# Minibinder variants against an HTH arsR-type domain-containing protein

Target, an HTH arsR-type domain-containing protein: MVRTPNSEPDVFGALSHPARRQMLEVLAEADYSVNEIAGHFAMSRPAVSQHLAILKDAGLVTDRREGRCIYYRMEPLGLKPVIDWVSHYRAFWPKHIEQLENLLDKMDE

Starting binder: SDELLRIFGFAMKVFLKRVAKKAIERGTRELIEQVISVLQKLKEDFKRAAEAVAENPLFVSILENLQNLIDEIVEQLREKLAQ

The predicted pose of the binder on its target:
Amino acid sequence: MVRTPNSEPDVFGALSHPARRQMLEVLAEADYSVNEIAGHFAMSRPAVSQHLAILKDAGLVTDRREGRCIYYRMEPLGLKPVIDWVSHYRAFWPKHIEQLENLLDKMDE
Amino acid sequence: SDELLRIFGFAMKVFLKRVAKKAIERGTRELIEQVISVLQKLKEDFKRAAEAVAENPLFVSILENLQNLIDEIVEQLREKLAQ
């Protein structure tokens, strides 16, 4: 029996920890540095960095360097596998979610 | 599992709040009206889903909370249109 390695991001695993979900809620409001995120959670910088690395590996955040600081931004498209997961129960709302996504795109113009 | 349902509720909440924020910040009257229309249809989808999964109290609660969030967002968008 031969199995193909799975290299897809593990979004569900990354979101299984409540602290990581809370970090994404903070990042949904604005881009933040590690120091700023640590301030929101009363958590050590190494602990925050470890959670952000897990989120980044899952495709849920991106980072950028500005000078000596690294800022994180939520990647909303990374949440799509979770949103689509319930659609297999024949709920059929993917149409209206797609329509909202299209309207969001028009607003970015 | 309960964990997957909570993750779904979280992801949908984040998405809907992003829709609201963007519509308030960047929406024209026409785009905001279209967002309201689609949100009302999505609310009906959540209502039907809650009826379909009535035996799962956690899932029903999550879907009802999403319906309430849509009501809050629609109210905010209608206030924006009235300005």

All structures and binding outcomes here are predicted by computation, and none is measured.

## Helix 1 and the target surface beneath it

Step 1 makes L4R near the start of binder helix 1, where leucine rests against target F12 and W85. Under this variant, interaction with the target is predicted to be favoured, and it becomes the parent sequence. Arginine keeps both aromatic partners, and its flat, positively charged tip may suit their rings better than a branched aliphatic chain does.

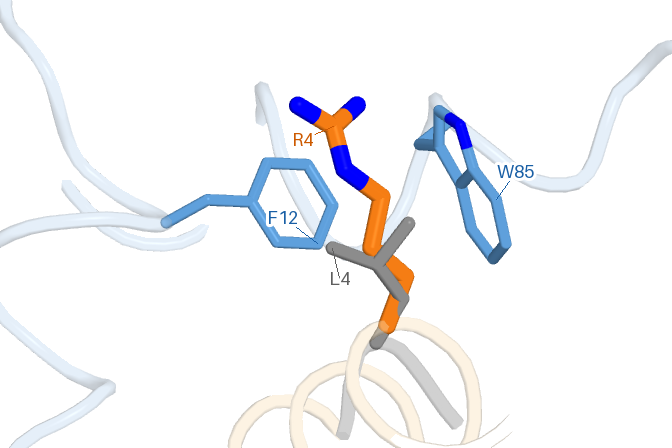
L4R beside target F12 and W85, with the old side chain in gray, the new one in orange and target residues in blue. Only one of the repeated predictions is pictured each time, with dashes for its possible hydrogen bonds; the discussion ignores those that don't recur across predictions.

Step 2 combines E3N and R4W. Binder E3 only grazes target S16, while R4 lies against target F12 and W85. The predicted consequence is greatly weakened binding, so the parent sequence stays. The binder can no longer be placed on the target with confidence, leaving no new contacts to read. Tryptophan may be too bulky here, but its effect cannot be separated from that of E3N.

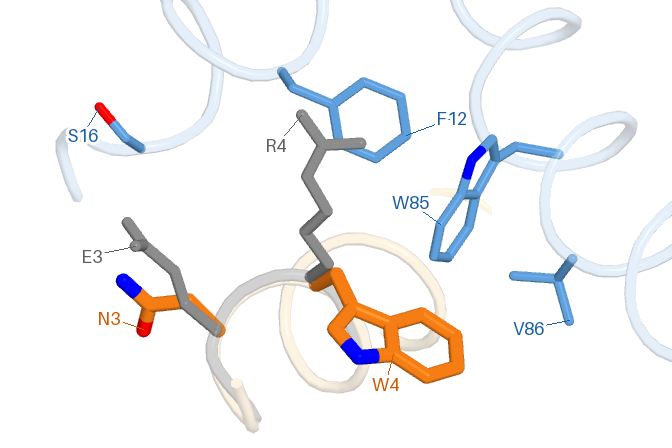
R4W and E3N with target F12, S16, W85 and V86.

Step 3 pairs E3S, at the same glancing contact with target S16, with M12D, replacing a methionine that sits among target I83, W93 and I97. Carrying both, the binder is expected to be severely impaired in binding relative to the parent sequence, and neither is kept. Again no reliable bound arrangement emerges. Burying a charge in a hydrophobic patch is a plausible cause, although this step and the previous one both also remove binder E3.

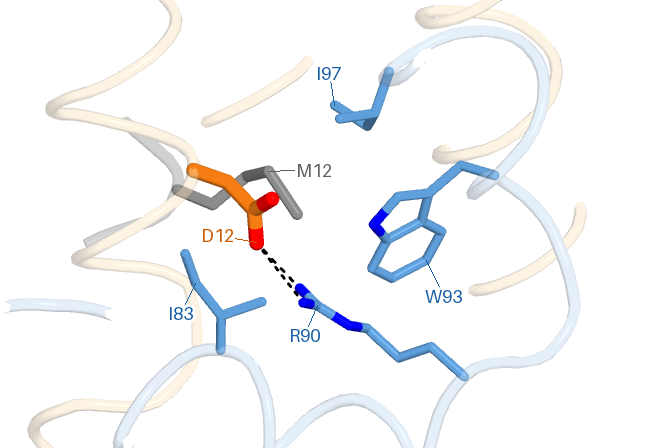
M12D with target I83, R90, W93 and I97.

Step 4 makes V19I and K22R farther along helix 1. The valine touches target L100 and L104, and the lysine touches target L104 and M107 while forming a salt bridge with D108. Under this variant, the modelled interaction is essentially unaffected, and the parent sequence stays. Both new residues retain the hydrophobic contacts, but R22 loses the salt bridge and approaches the like charge of target R73. The retained packing may matter more than these charges, or the two mutations may offset each other.

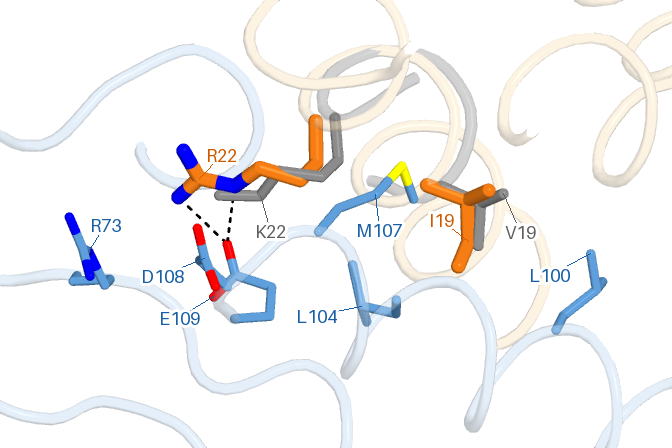
K22R and V19I with target R73, L100, L104, M107 and D108.

Step 5, R4E, reverses the charge of the binder residue lying against target F12 and W85. The computed consequence is weakened binding, and arginine stays. Glutamate still reaches both rings, while binder A11 loses contact with target L79. A carboxylate is probably a poorer partner for electron-rich aromatic faces.

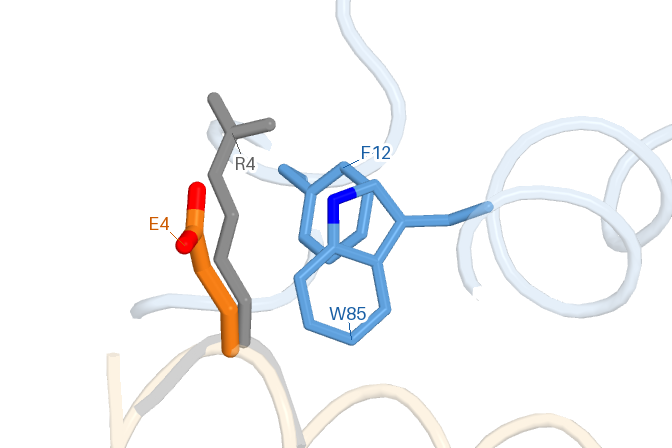
R4E with target F12 and W85.

Step 6, F10Y, adds a hydroxyl to a helix 1 ring nestled among target L15, R21, L24 and E25. Carrying it, the binder is predicted to bind less well than the parent sequence, so phenylalanine stays. Tyrosine touches target R21 and hydrogen bonds to its backbone but loses the other partners, and binder A11 again parts from target L79. The hydroxyl seems to shift the ring, costing more in packing than the hydrogen bond returns.

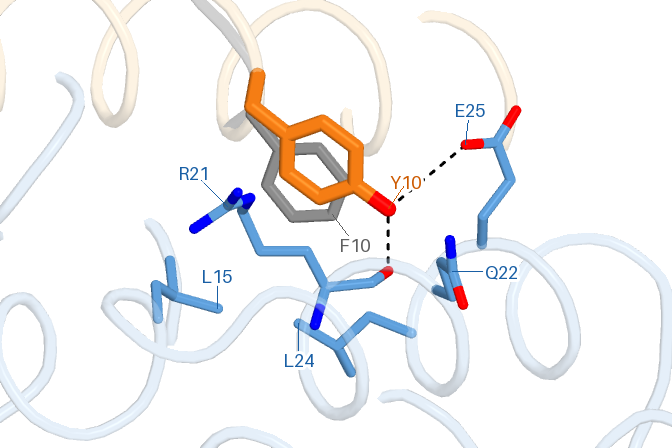
F10Y with target L15, R21, Q22, L24 and E25.

## Helices 2 and 3 alongside the middle of helix 1

Step 7 makes Q34V in helix 2, where glutamine leans on target L103. Under this variant, interaction is expected to be about the same, and the mutation is not carried forward. Valine keeps that contact, and elsewhere binder V53 meets target R90, with which binder E55 forms a salt bridge. These additions bring no clear benefit, and either side chain appears adequate beside target L103.

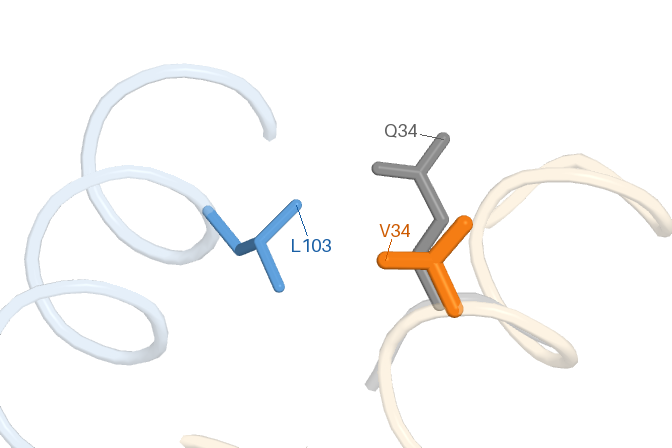
Q34V with target L103.

Step 8 joins V14L in helix 1 with L31G in helix 2. The valine contacts target M74 and L79, and the leucine contacts target K106. The predicted consequence is preserved binding, with no change of parent sequence. Binder L14 holds the same partners, G31 only brushes target M107, and binder A11 and R18 lose their respective contacts with target L79 and M74. The side chain at position 31 may contribute little, though compensation by V14L is possible.

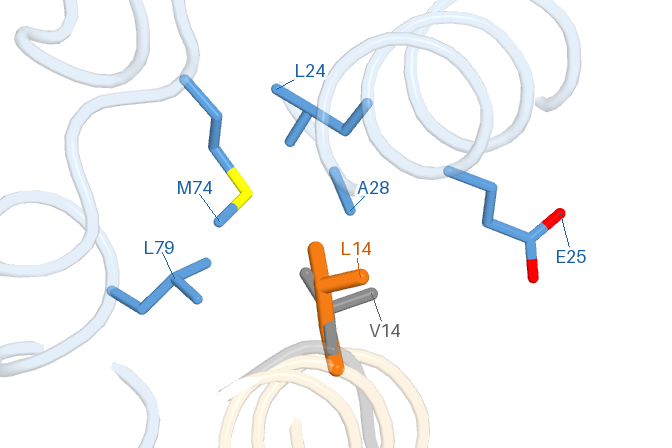
V14L with target L24, E25, A28, M74 and L79.

Step 9, F59G, removes a helix 3 ring that lies against target V86 and Y89. Carrying it, the binder is about unchanged in modelled binding, and the parent sequence stays. Glycine makes no lasting target contact. Among other shifts, binder R26 gains a hydrogen bond to the backbone of target M107, and binder K21 leaves target E29. The ring may be peripheral, or gains elsewhere may cover its loss.

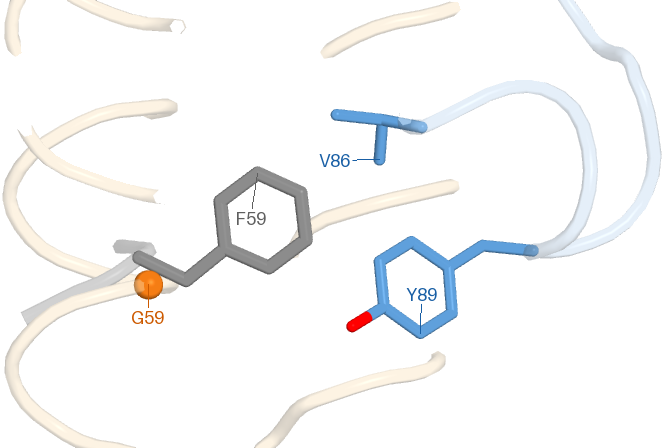
F59G with target V86 and Y89.

Step 10 makes A49L in helix 2, where alanine touches target A91. Under this variant, interaction is predicted to be favoured, and A49L joins L4R in the parent sequence. Leucine settles against F92 in a target loop, while binder F8, M12 and L42 all lose contact with target W93. The loop appears to sit differently, with the larger side chain giving target F92 a hydrophobic surface to rest on.

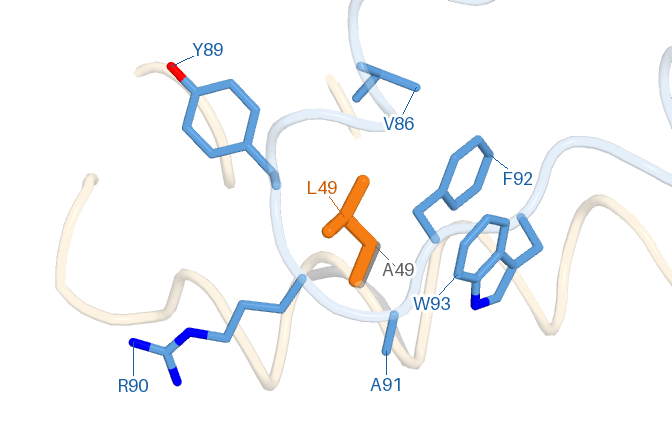
A49L with target V86, Y89, R90, A91, F92 and W93.

Step 11, F15N, replaces a helix 1 ring surrounded by target P76, I83, I97, L100 and E101. The computed consequence is roughly preserved binding, and the parent sequence retains phenylalanine. Asparagine only skims target L79, I83 and E101, while binder L31 picks up target M107. The contacts do not explain why losing so much packing costs so little.

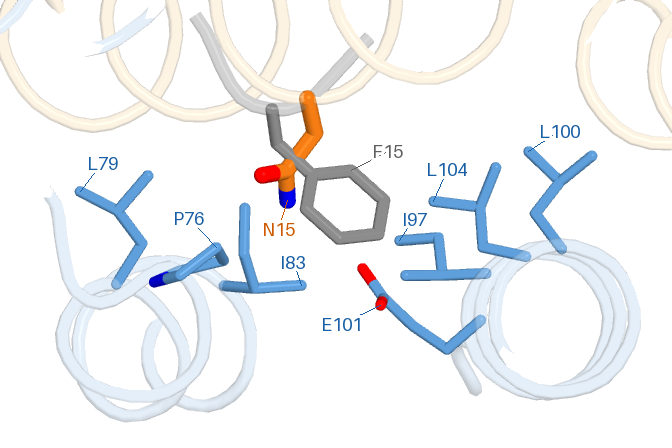
F15N with target P76, L79, I83, I97, L100 and E101.

## The two ends of helix 1

Step 12, R4L, puts leucine back where arginine meets target F12 and W85. Carrying it, the binder is impaired in predicted binding relative to the parent sequence, so arginine stays. Leucine touches the same residues. This agrees with step 1 and suggests that how a side chain meets these rings matters beyond simply reaching them.

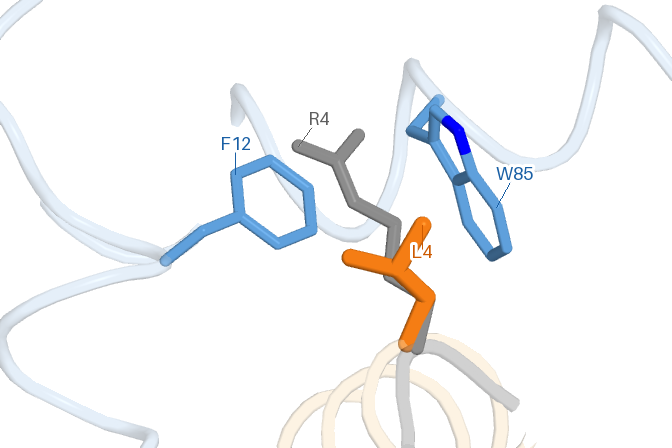
R4L with target F12 and W85.

Step 13 makes R18Y, replacing an arginine that touches target M74 and P76 and sits near the positive charge of target R73. Under this variant, interaction is expected to be favoured, and R18Y enters the parent sequence. Tyrosine keeps target M74 and P76 and also reaches L104. Relief of charge repulsion and broader hydrophobic contact are both likely contributors.

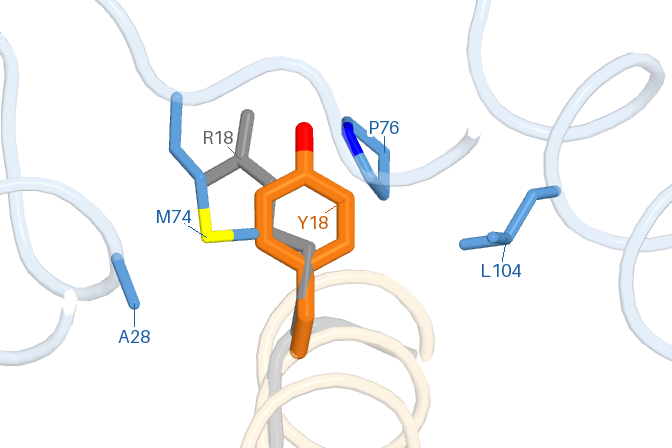
R18Y with target A28, M74, P76 and L104.

Step 14 combines K17I and K21R. Binder K17 has no stable partner on the target, and K21 touches target E29. The predicted consequence is strengthened binding, and both mutations are carried forward. Isoleucine lies against target A28 and E29. The new arginine runs along target E29 and A30, hydrogen bonds to the backbone of L27 and forms a salt bridge with D31. Binder V14 also gains target E25 and A28. The pair probably helps by engaging this helix end and acidic loop more fully, but neither mutation is tested alone.

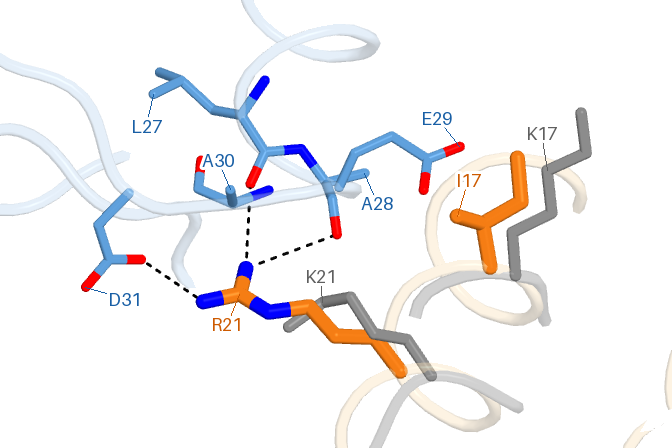
K21R and K17I with target L27, A28, E29, A30 and D31.

Step 15, R4F, puts an aromatic ring in place of the arginine beside target F12 and W85. Carrying it, the binder is about level with the parent sequence in computed binding, and arginine stays. Phenylalanine keeps both partners. Its parity with arginine suggests that a flat group of moderate size, able to stack with rings, suits this site even without a positive charge.

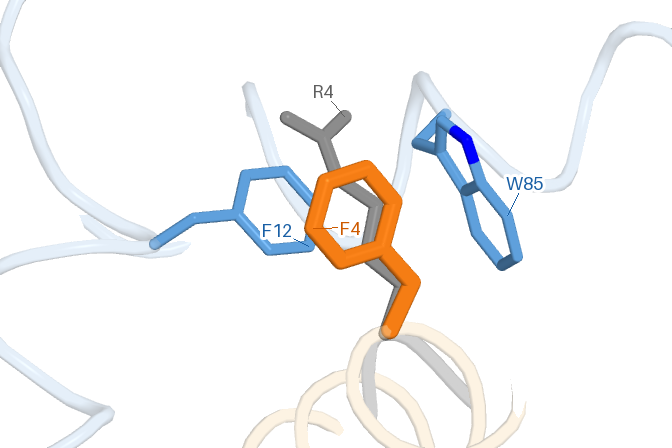
R4F with target F12 and W85.

Step 16 makes I7M, where isoleucine contacts target F12, L15 and V82. Under this variant, the predicted interaction is essentially unaffected, and the parent sequence stays. Methionine keeps target F12 but trades L15 and V82 for S16. Binder A11 gains target L79 as binder V14 loses target A28, so the changes may roughly balance.

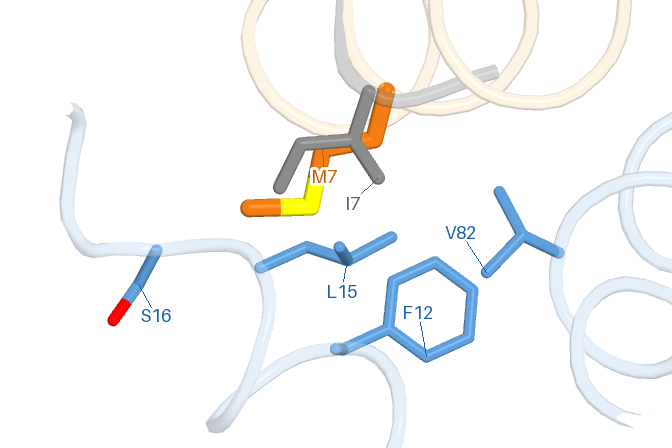
I7M with target F12, L15, S16 and V82.

## The interface as a whole

The best design overall carries L4R, K17I, R18Y, K21R and A49L. It is predicted to bind far better than the starting binder, with a confidently modelled interface.

Final binder: SDERLRIFGFAMKVFLIYVARKAIERGTRELIEQVISVLQKLKEDFKRLAEAVAENPLFVSILENLQNLIDEIVEQLREKLAQ

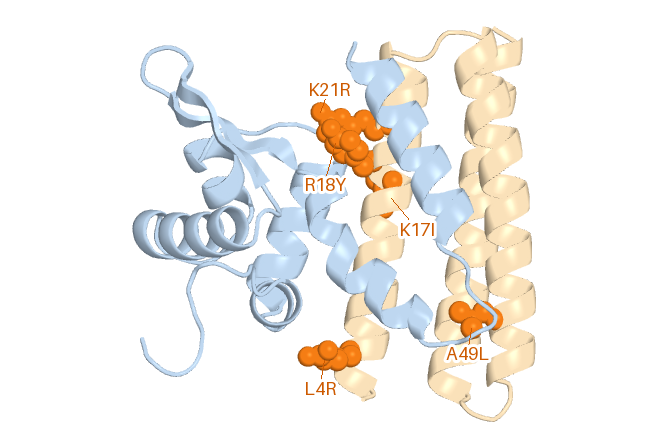
The whole final complex, with the target in pale blue, the binder in pale orange and side chains that differ from the start as orange spheres.

The predictions favour a largely hydrophobic face on binder helix 1, formed by I7, F8, F10, M12, V14, F15 and V19. Helix 2 supports it along target H96 to K106, with a leucine preferred over alanine at binder position 49, beside target F92. Binder position 4 does best with arginine or phenylalanine against target F12 and W85. Position 18 prefers tyrosine to arginine, and in the final model that tyrosine hydrogen bonds to target R73. Isoleucine at 17 and arginine at 21 are favoured as a pair against target L27 to D31.

The predictions argue against leucine or glutamate at binder position 4 and an added hydroxyl on the ring at 10. The largest predicted losses come with E3N plus R4W and E3S plus M12D, so the cautious choice is to keep E3, avoid tryptophan at 4 and keep 12 hydrophobic. Binder positions 7, 15, 34 and 59 each tolerate the one substitution tried, a reminder that a contact in the model need not be essential to predicted binding.